User: How does a nanobody grip a surface where acidic side chains surround a patch of methionine, isoleucine and aromatic rings? The target is nucleoid-associated protein BN778_00822, from the Terrabacteria group.

Target sequence: MNIQNLMAQAQKMQKEISKKKEEIDNTTFEGVSEWIKVEMNGKKEIEKVKVIFDGIIEEDDKEMLEDMIKIAVNDAVKKIDKEVENKMGAYGSSFNGLF

Starting nanobody: EVQLVESGGGLVQPGGSLRLSCAASGFTDLNYVLGWFRQAPGQEREFVAWILIKKGFFYYSDSAKGRFTISRDNAKNTVYLQMNSLKPEDTGVYFCAKGRRFDSNAARVDSWGQGTQVTVSS

The predicted pose of the binder on its target:
Amino acid sequence: MNIQNLMAQAQKMQKEISKKKEEIDNTTFEGVSEWIKVEMNGKKEIEKVKVIFDGIIEEDDKEMLEDMIKIAVNDAVKKIDKEVENKMGAYGSSFNGLF
Amino acid sequence: EVQLVESGGGLVQPGGSLRLSCAASGFTDLNYVLGWFRQAPGQEREFVAWILIKKGFFYYSDSAKGRFTISRDNAKNTVYLQMNSLKPEDTGVYFCAKGRRFDSNAARVDSWGQGTQVTVSS
Repeated sequence: MNIQNLMAQAQKMQKEISKKKEEIDNTTFEGVSEWIKVEMNGKKEIEKVKVIFDGIIEEDDKEMLEDMIKIAVNDAVKKIDKEVENKMGAYGSSFNGLF
Repeated sequence: EVQLVESGGGLVQPGGSLRLSCAASGFTDLNYVLGWFRQAPGQEREFVAWILIKKGFFYYSDSAKGRFTISRDNAKNTVYLQMNSLKPEDTGVYFCAKGRRFDSNAARVDSWGQGTQVTVSS
């Protein structure tokens, strides 16, 4: 086994991982609830929030508004986490034999 | 005293449909949510759906979206769960639930019904 070849393969894998992470970080993911649409990048930074409910939000609706925001944000986070697993999960398995 | 009485469970083949009902009584405030959780043998209760009784807004779990529809009939103090395209993994005891918020955590449910069995099998 050539130590320089093993290190070159590790560096190539690290570069591939970094590139895929950068691609996910720059992808926009959408989370939705009945009232709220959130656009979030793969770094989990919220880029836009829009109230999509075409009705009147009244003072006694504050708790439901909080819930609708939470649902939309968590929906976006779930989609990001699924994409990370879809694109990066194989690399986690590849590392198990090295460490 | 809050009472939640489920009905409509049964045995159905995969791909079939069932409609669950929950008759609710014992409270006067309409600013509550009613909904459904389910429990397979050996599993924890899993959130299915909520509806806000006052205004009719709803929230579904990922497993329920696109296949299940929650609705209400406030004149009868009843909520319904229409379940379509049923799969064996939908098998379990379905509990009507009452809460204050759209919360998927069963520990935060205020009141439970007795449950109705849904079995999806060939």

Expert: It has to cover the nonpolar patch while accommodating charges that would otherwise sit in water. Every structure and binding outcome discussed here is computed, not measured. Residues are numbered sequentially along each chain, without an antibody scheme, and each design is built on and compared with the best so far, the incumbent.

User: What does K55Y do in CDR2?

Expert: It is predicted to be deleterious. Binder Lys55 forms salt bridges with target Glu58 and Asp61 and rests against the latter. Tyrosine has no positive charge to offer them, which may explain the loss, though the variant cannot be placed reliably.

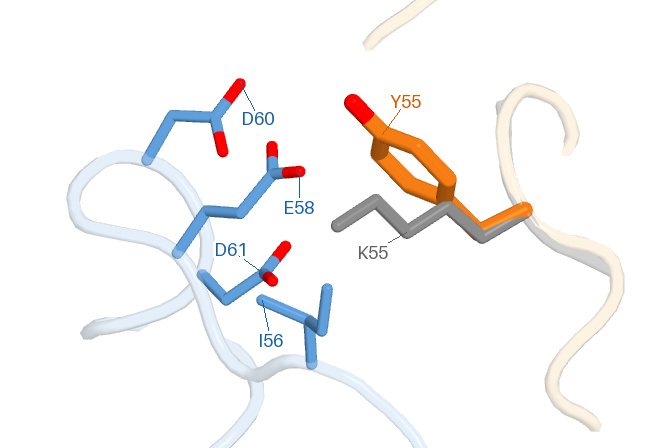
K55Y is laid onto the earlier design's pose, with the old side chain gray, the new one orange, and target Ile56, Glu58, Asp60 and Asp61 blue. Only one of the repeated predictions is pictured each time, with dashes for its possible hydrogen bonds; a bond that most other predictions lack is treated as absent in the text.

User: And R101Y, in CDR3?

Expert: That design ranks far worse. Binder Arg101 pairs with target Glu66 and Asp67, hydrogen-bonds to the backbone of Glu63, and lies against Glu63 and Asp67. The tyrosine's position is uncertain, but a neutral ring seems a poor match for this acidic stretch of helix.

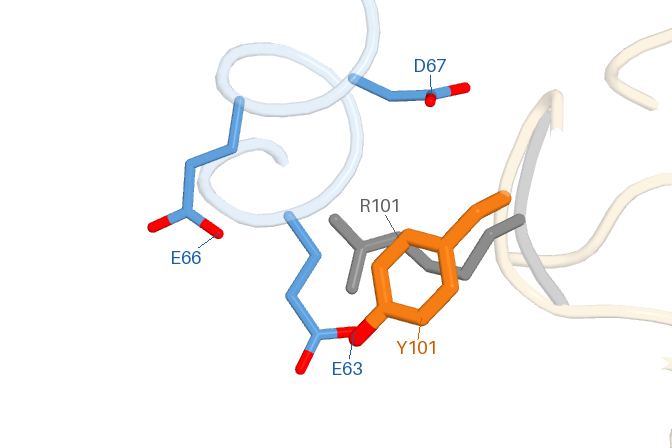
R101Y is shown with target Glu63, Glu66 and Asp67.

User: What about R101N?

Expert: It comes out far behind in the prediction, with no dependable binding geometry. Asparagine can donate hydrogen bonds, but it lacks the reach and charge that arginine probably needs to engage the target's carboxylates.

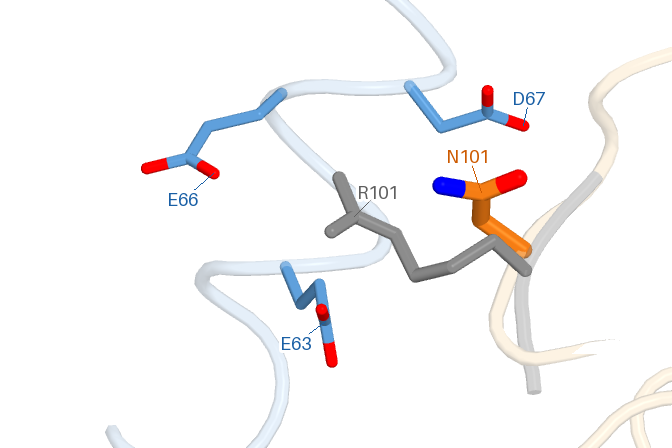
R101N appears beside target Glu63, Glu66 and Asp67.

User: How does the neighboring F102Y fare?

Expert: It is predicted to be severely damaging. Binder Phe102 sits against target Met64, Asp67, Met68 and Ile71, and its backbone hydrogen-bonds to Asp67. Tyrosine adds only a hydroxyl, which may be costly to fit or bury in this largely nonpolar spot. The variant's structure is too uncertain to confirm that.

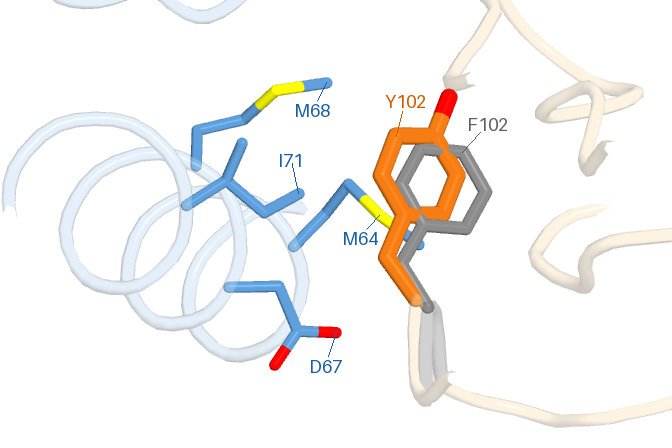
F102Y is drawn with target Met64, Asp67, Met68 and Ile71.

User: What happens with Y59W in CDR2?

Expert: This design is expected to be a stronger binder and becomes the incumbent. Binder Tyr59 leans on target Ile71, and tryptophan keeps the same partner. Its larger ring system may cover that branched hydrocarbon side chain more fully.

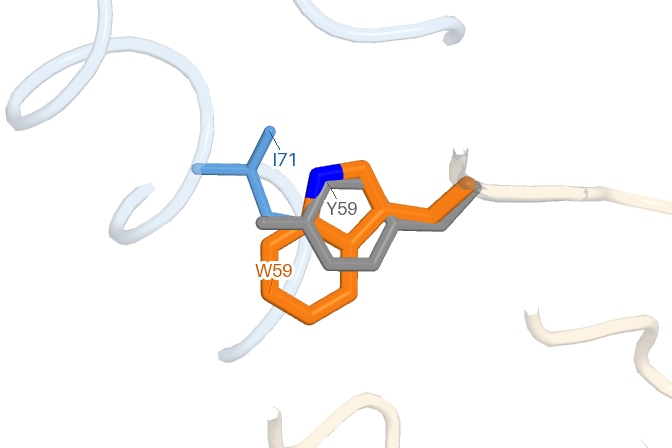
Y59W is shown next to target Ile71.

User: With Trp59 carried forward, what does F57R do?

Expert: It ranks worse. Binder Phe57, in CDR2, contacts target Glu34, Trp35, Phe53 and Met68. Arginine keeps Trp35 and Phe53 and reaches Met64, but gives up Glu34 and Met68. Binder Phe58 also loses its backbone hydrogen bond to target Glu34. A new salt bridge from binder Asp103 to target Lys70 apparently does not compensate.

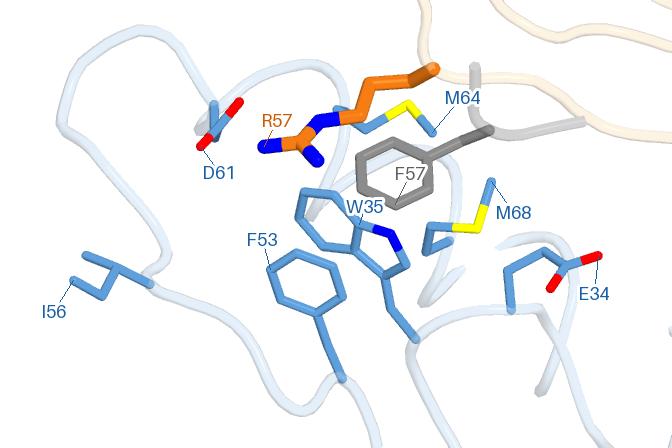
F57R is drawn among target residues including Glu34, Trp35, Phe53, Met64 and Met68.

User: And W59M?

Expert: The prediction puts it far behind. Methionine is hydrophobic, but its thin, flexible chain may not replace a broad ring against target Ile71. No trustworthy arrangement of the complex emerges.

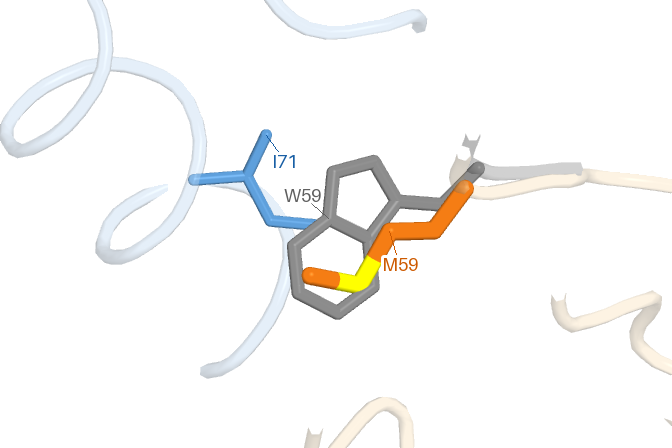
W59M appears with target Ile71.

User: What about R101L?

Expert: It is predicted to be strongly deleterious. In the incumbent, binder Arg101 has a salt bridge to target Glu63 as well as Glu66 and Asp67. Leucine's placement is unresolved, but a hydrocarbon side chain cannot make these pairings.

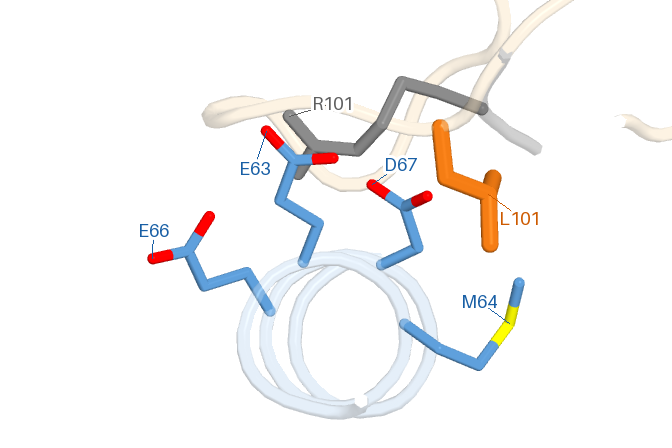
R101L is laid onto the earlier design's pose beside target Glu63, Met64, Glu66 and Asp67.

User: How does R101K compare?

Expert: It too is expected to be a far weaker binder, and its docking is uncertain. Lysine keeps the positive charge, so charge alone seems insufficient. Arginine's flat guanidinium group can donate hydrogen bonds in several directions, plausibly joining carboxylates and backbone in a way that lysine's amine cannot.

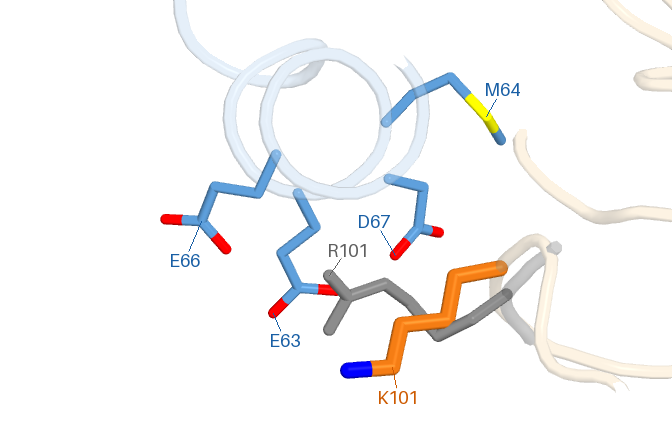
R101K is shown with target Glu63, Met64, Glu66 and Asp67.

User: And R101T?

Expert: This substitution ranks far worse. Threonine is short, branched and neutral, so it presumably leaves the target's acidic cluster without a partner. Its own contacts cannot be assigned with confidence.

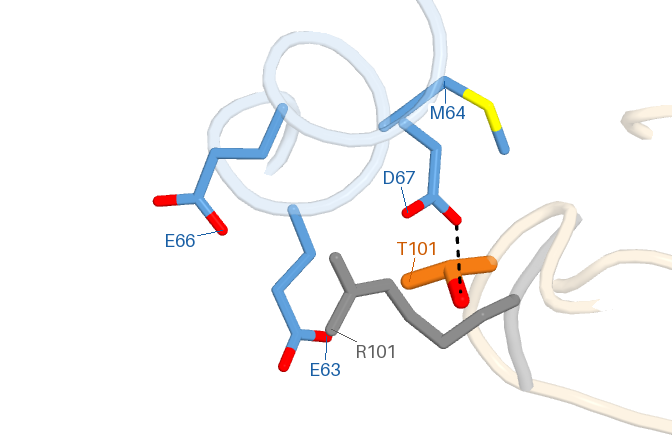
R101T appears beside target Glu63, Met64, Glu66 and Asp67.

User: What does W59P do?

Expert: Proline is predicted to be highly damaging, and the complex has no settled geometry. It removes the ring that meets target Ile71. It also restricts the backbone and lacks an amide hydrogen, so it may distort this part of CDR2.

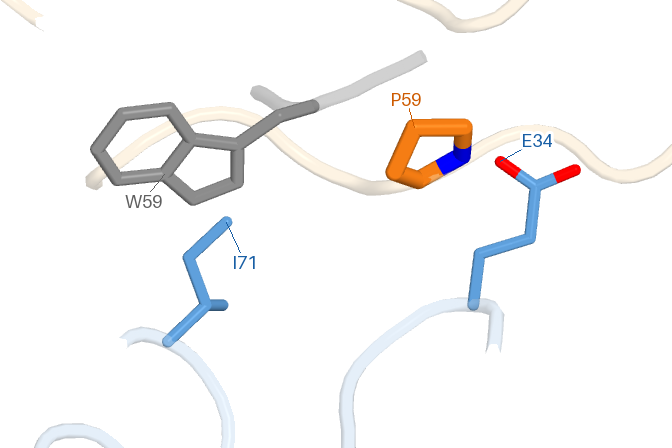
W59P is drawn with target Glu34 and Ile71.

User: How about K55I?

Expert: It comes out far behind. Isoleucine cannot reproduce the salt bridges from binder Lys55 to target Glu58 and Asp61, and where it would sit is unclear. Together with the tyrosine result, this suggests that the position benefits from a positive charge.

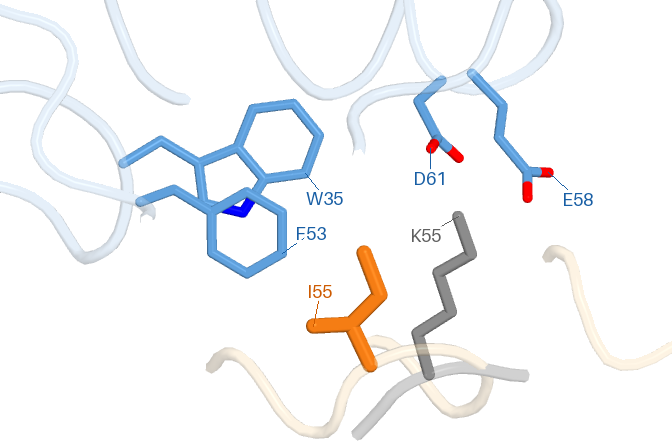
K55I is shown with target Trp35, Phe53, Glu58 and Asp61.

User: What is the outcome for F57M?

Expert: It is predicted to be neutral, so the incumbent stays. Methionine touches the same target residues as phenylalanine: Glu34, Trp35, Phe53 and Met68. A flexible nonpolar chain thus seems able to stand in for the ring. Nearby, binder Lys55 trades its salt bridge with target Glu58 for a hydrogen bond to the backbone of target Ile56.

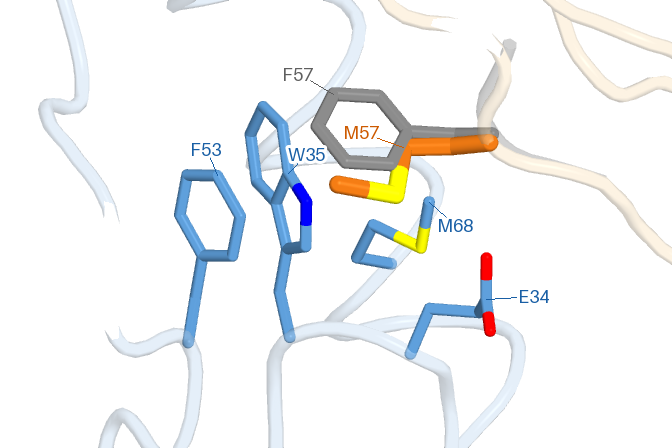
F57M appears among target Glu34, Trp35, Phe53 and Met68.

User: And F57H?

Expert: Histidine is predicted to be beneficial, and this design takes over as incumbent. Binder His57 stays against target Glu34, Trp35 and Phe53, loses Met68, and adds hydrogen bonds to Glu34 and Trp35. A flat ring with polar nitrogens plausibly suits a site that offers both aromatic surface and hydrogen-bond partners.

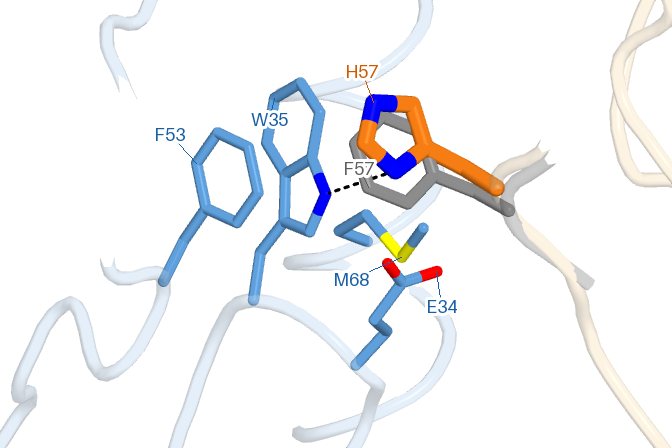
F57H is drawn with target Glu34, Trp35, Phe53 and Met68.

User: With His57 in place, what does W59L do?

Expert: A far weaker binder is expected. Leucine might seem a natural partner for target Ile71, yet the design cannot be positioned reliably. As with methionine, hydrophobicity without a broad ring appears inadequate.

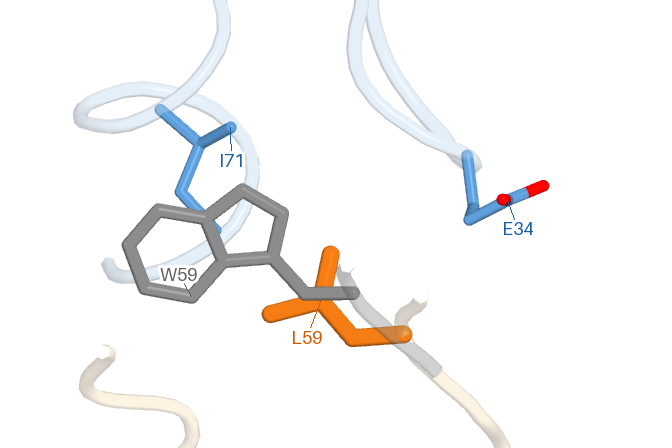
W59L is shown beside target Glu34 and Ile71.

User: What about W59Y, restoring the starting residue?

Expert: It ranks far worse. Tyrosine still meets target Ile71, while binder Arg101 loses its salt bridge to target Glu63 and binder Lys55 gains packing against target Asp61. The direction agrees with the earlier comparison of these rings, but the modest contact changes do not fully explain the size of the drop.

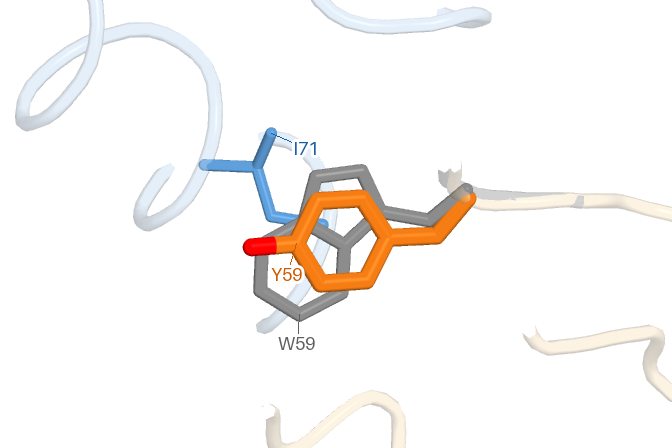
W59Y appears next to target Ile71.

User: How does F58N, also in CDR2, fare?

Expert: It falls behind in the prediction. Binder Phe58 holds target Glu34 through a backbone hydrogen bond and also lies against it. Asparagine keeps the bond but loses the packing, suggesting that the ring contributes too. Binder His57 gains contact with target Met68, evidently without making up the difference.

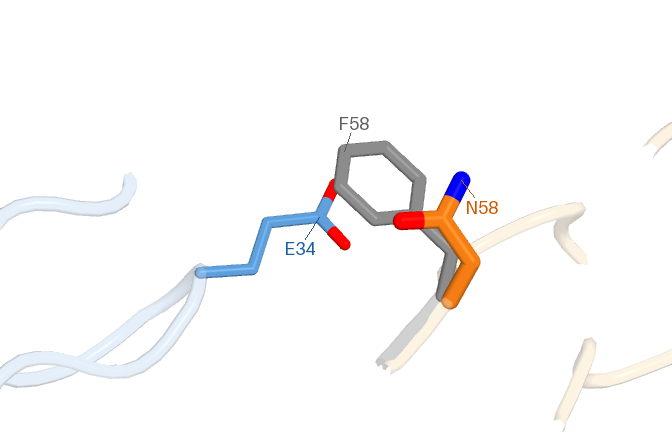
F58N is drawn with target Glu34.

User: And L52S, in the same loop?

Expert: Serine is predicted to be advantageous and is kept. Binder Leu52 presses against target Met64, whereas serine only grazes it. Binder His57 now contacts Met64, and binder Phe102 loses contact with target Met68. The smaller side chain may let its neighbors settle more favorably, though the contacts alone do not establish why.

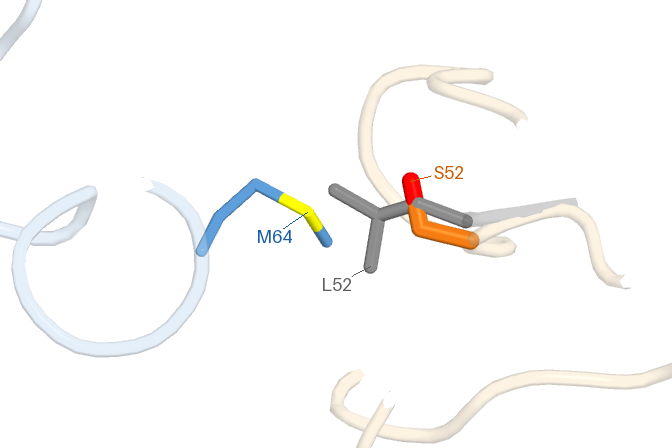
L52S is shown beside target Met64.

User: Which design is best overall?

Expert: L52S/F57H/Y59W, which ranks far better than the start and has a confidently predicted interface.

Its sequence is: EVQLVESGGGLVQPGGSLRLSCAASGFTDLNYVLGWFRQAPGQEREFVAWISIKKGHFWYSDSAKGRFTISRDNAKNTVYLQMNSLKPEDTGVYFCAKGRRFDSNAARVDSWGQGTQVTVSS

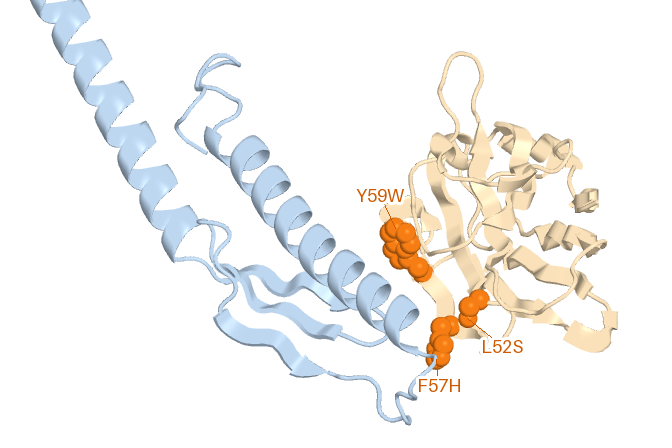
The whole final complex shows the target in pale blue and the binder in pale orange, with the side chains changed by L52S/F57H/Y59W as orange spheres.

User: So what does this target want from a binder?

Expert: The predictions favor positive charges around an aromatic center. Binder Arg101 engages target Glu63, Glu66 and Asp67, and no replacement tried comes close, even lysine. Binder Lys55 pairs with target Glu58, Asp60 and Asp61. Further salt bridges, untested by substitution, join binder Lys54, Arg100 and framework Asp62 to target Asp60, Glu63 and Lys78, respectively, although that Asp62 also lies near the like charge of target Asp75.

In the center, they favor binder Phe102 against target Met64 and Ile71, and the broad ring of binder Trp59 on Ile71. At the target's Glu34 and Trp35 loop, they prefer a hydrogen-bonding histidine at binder position 57, with Phe58 alongside. Binder position 52 does better with small serine than with leucine.

On the binder, the predictions argue against replacing Arg101, putting uncharged bulk at 55, adding a hydroxyl at 102, shrinking Trp59, or placing arginine at 57 or asparagine at 58.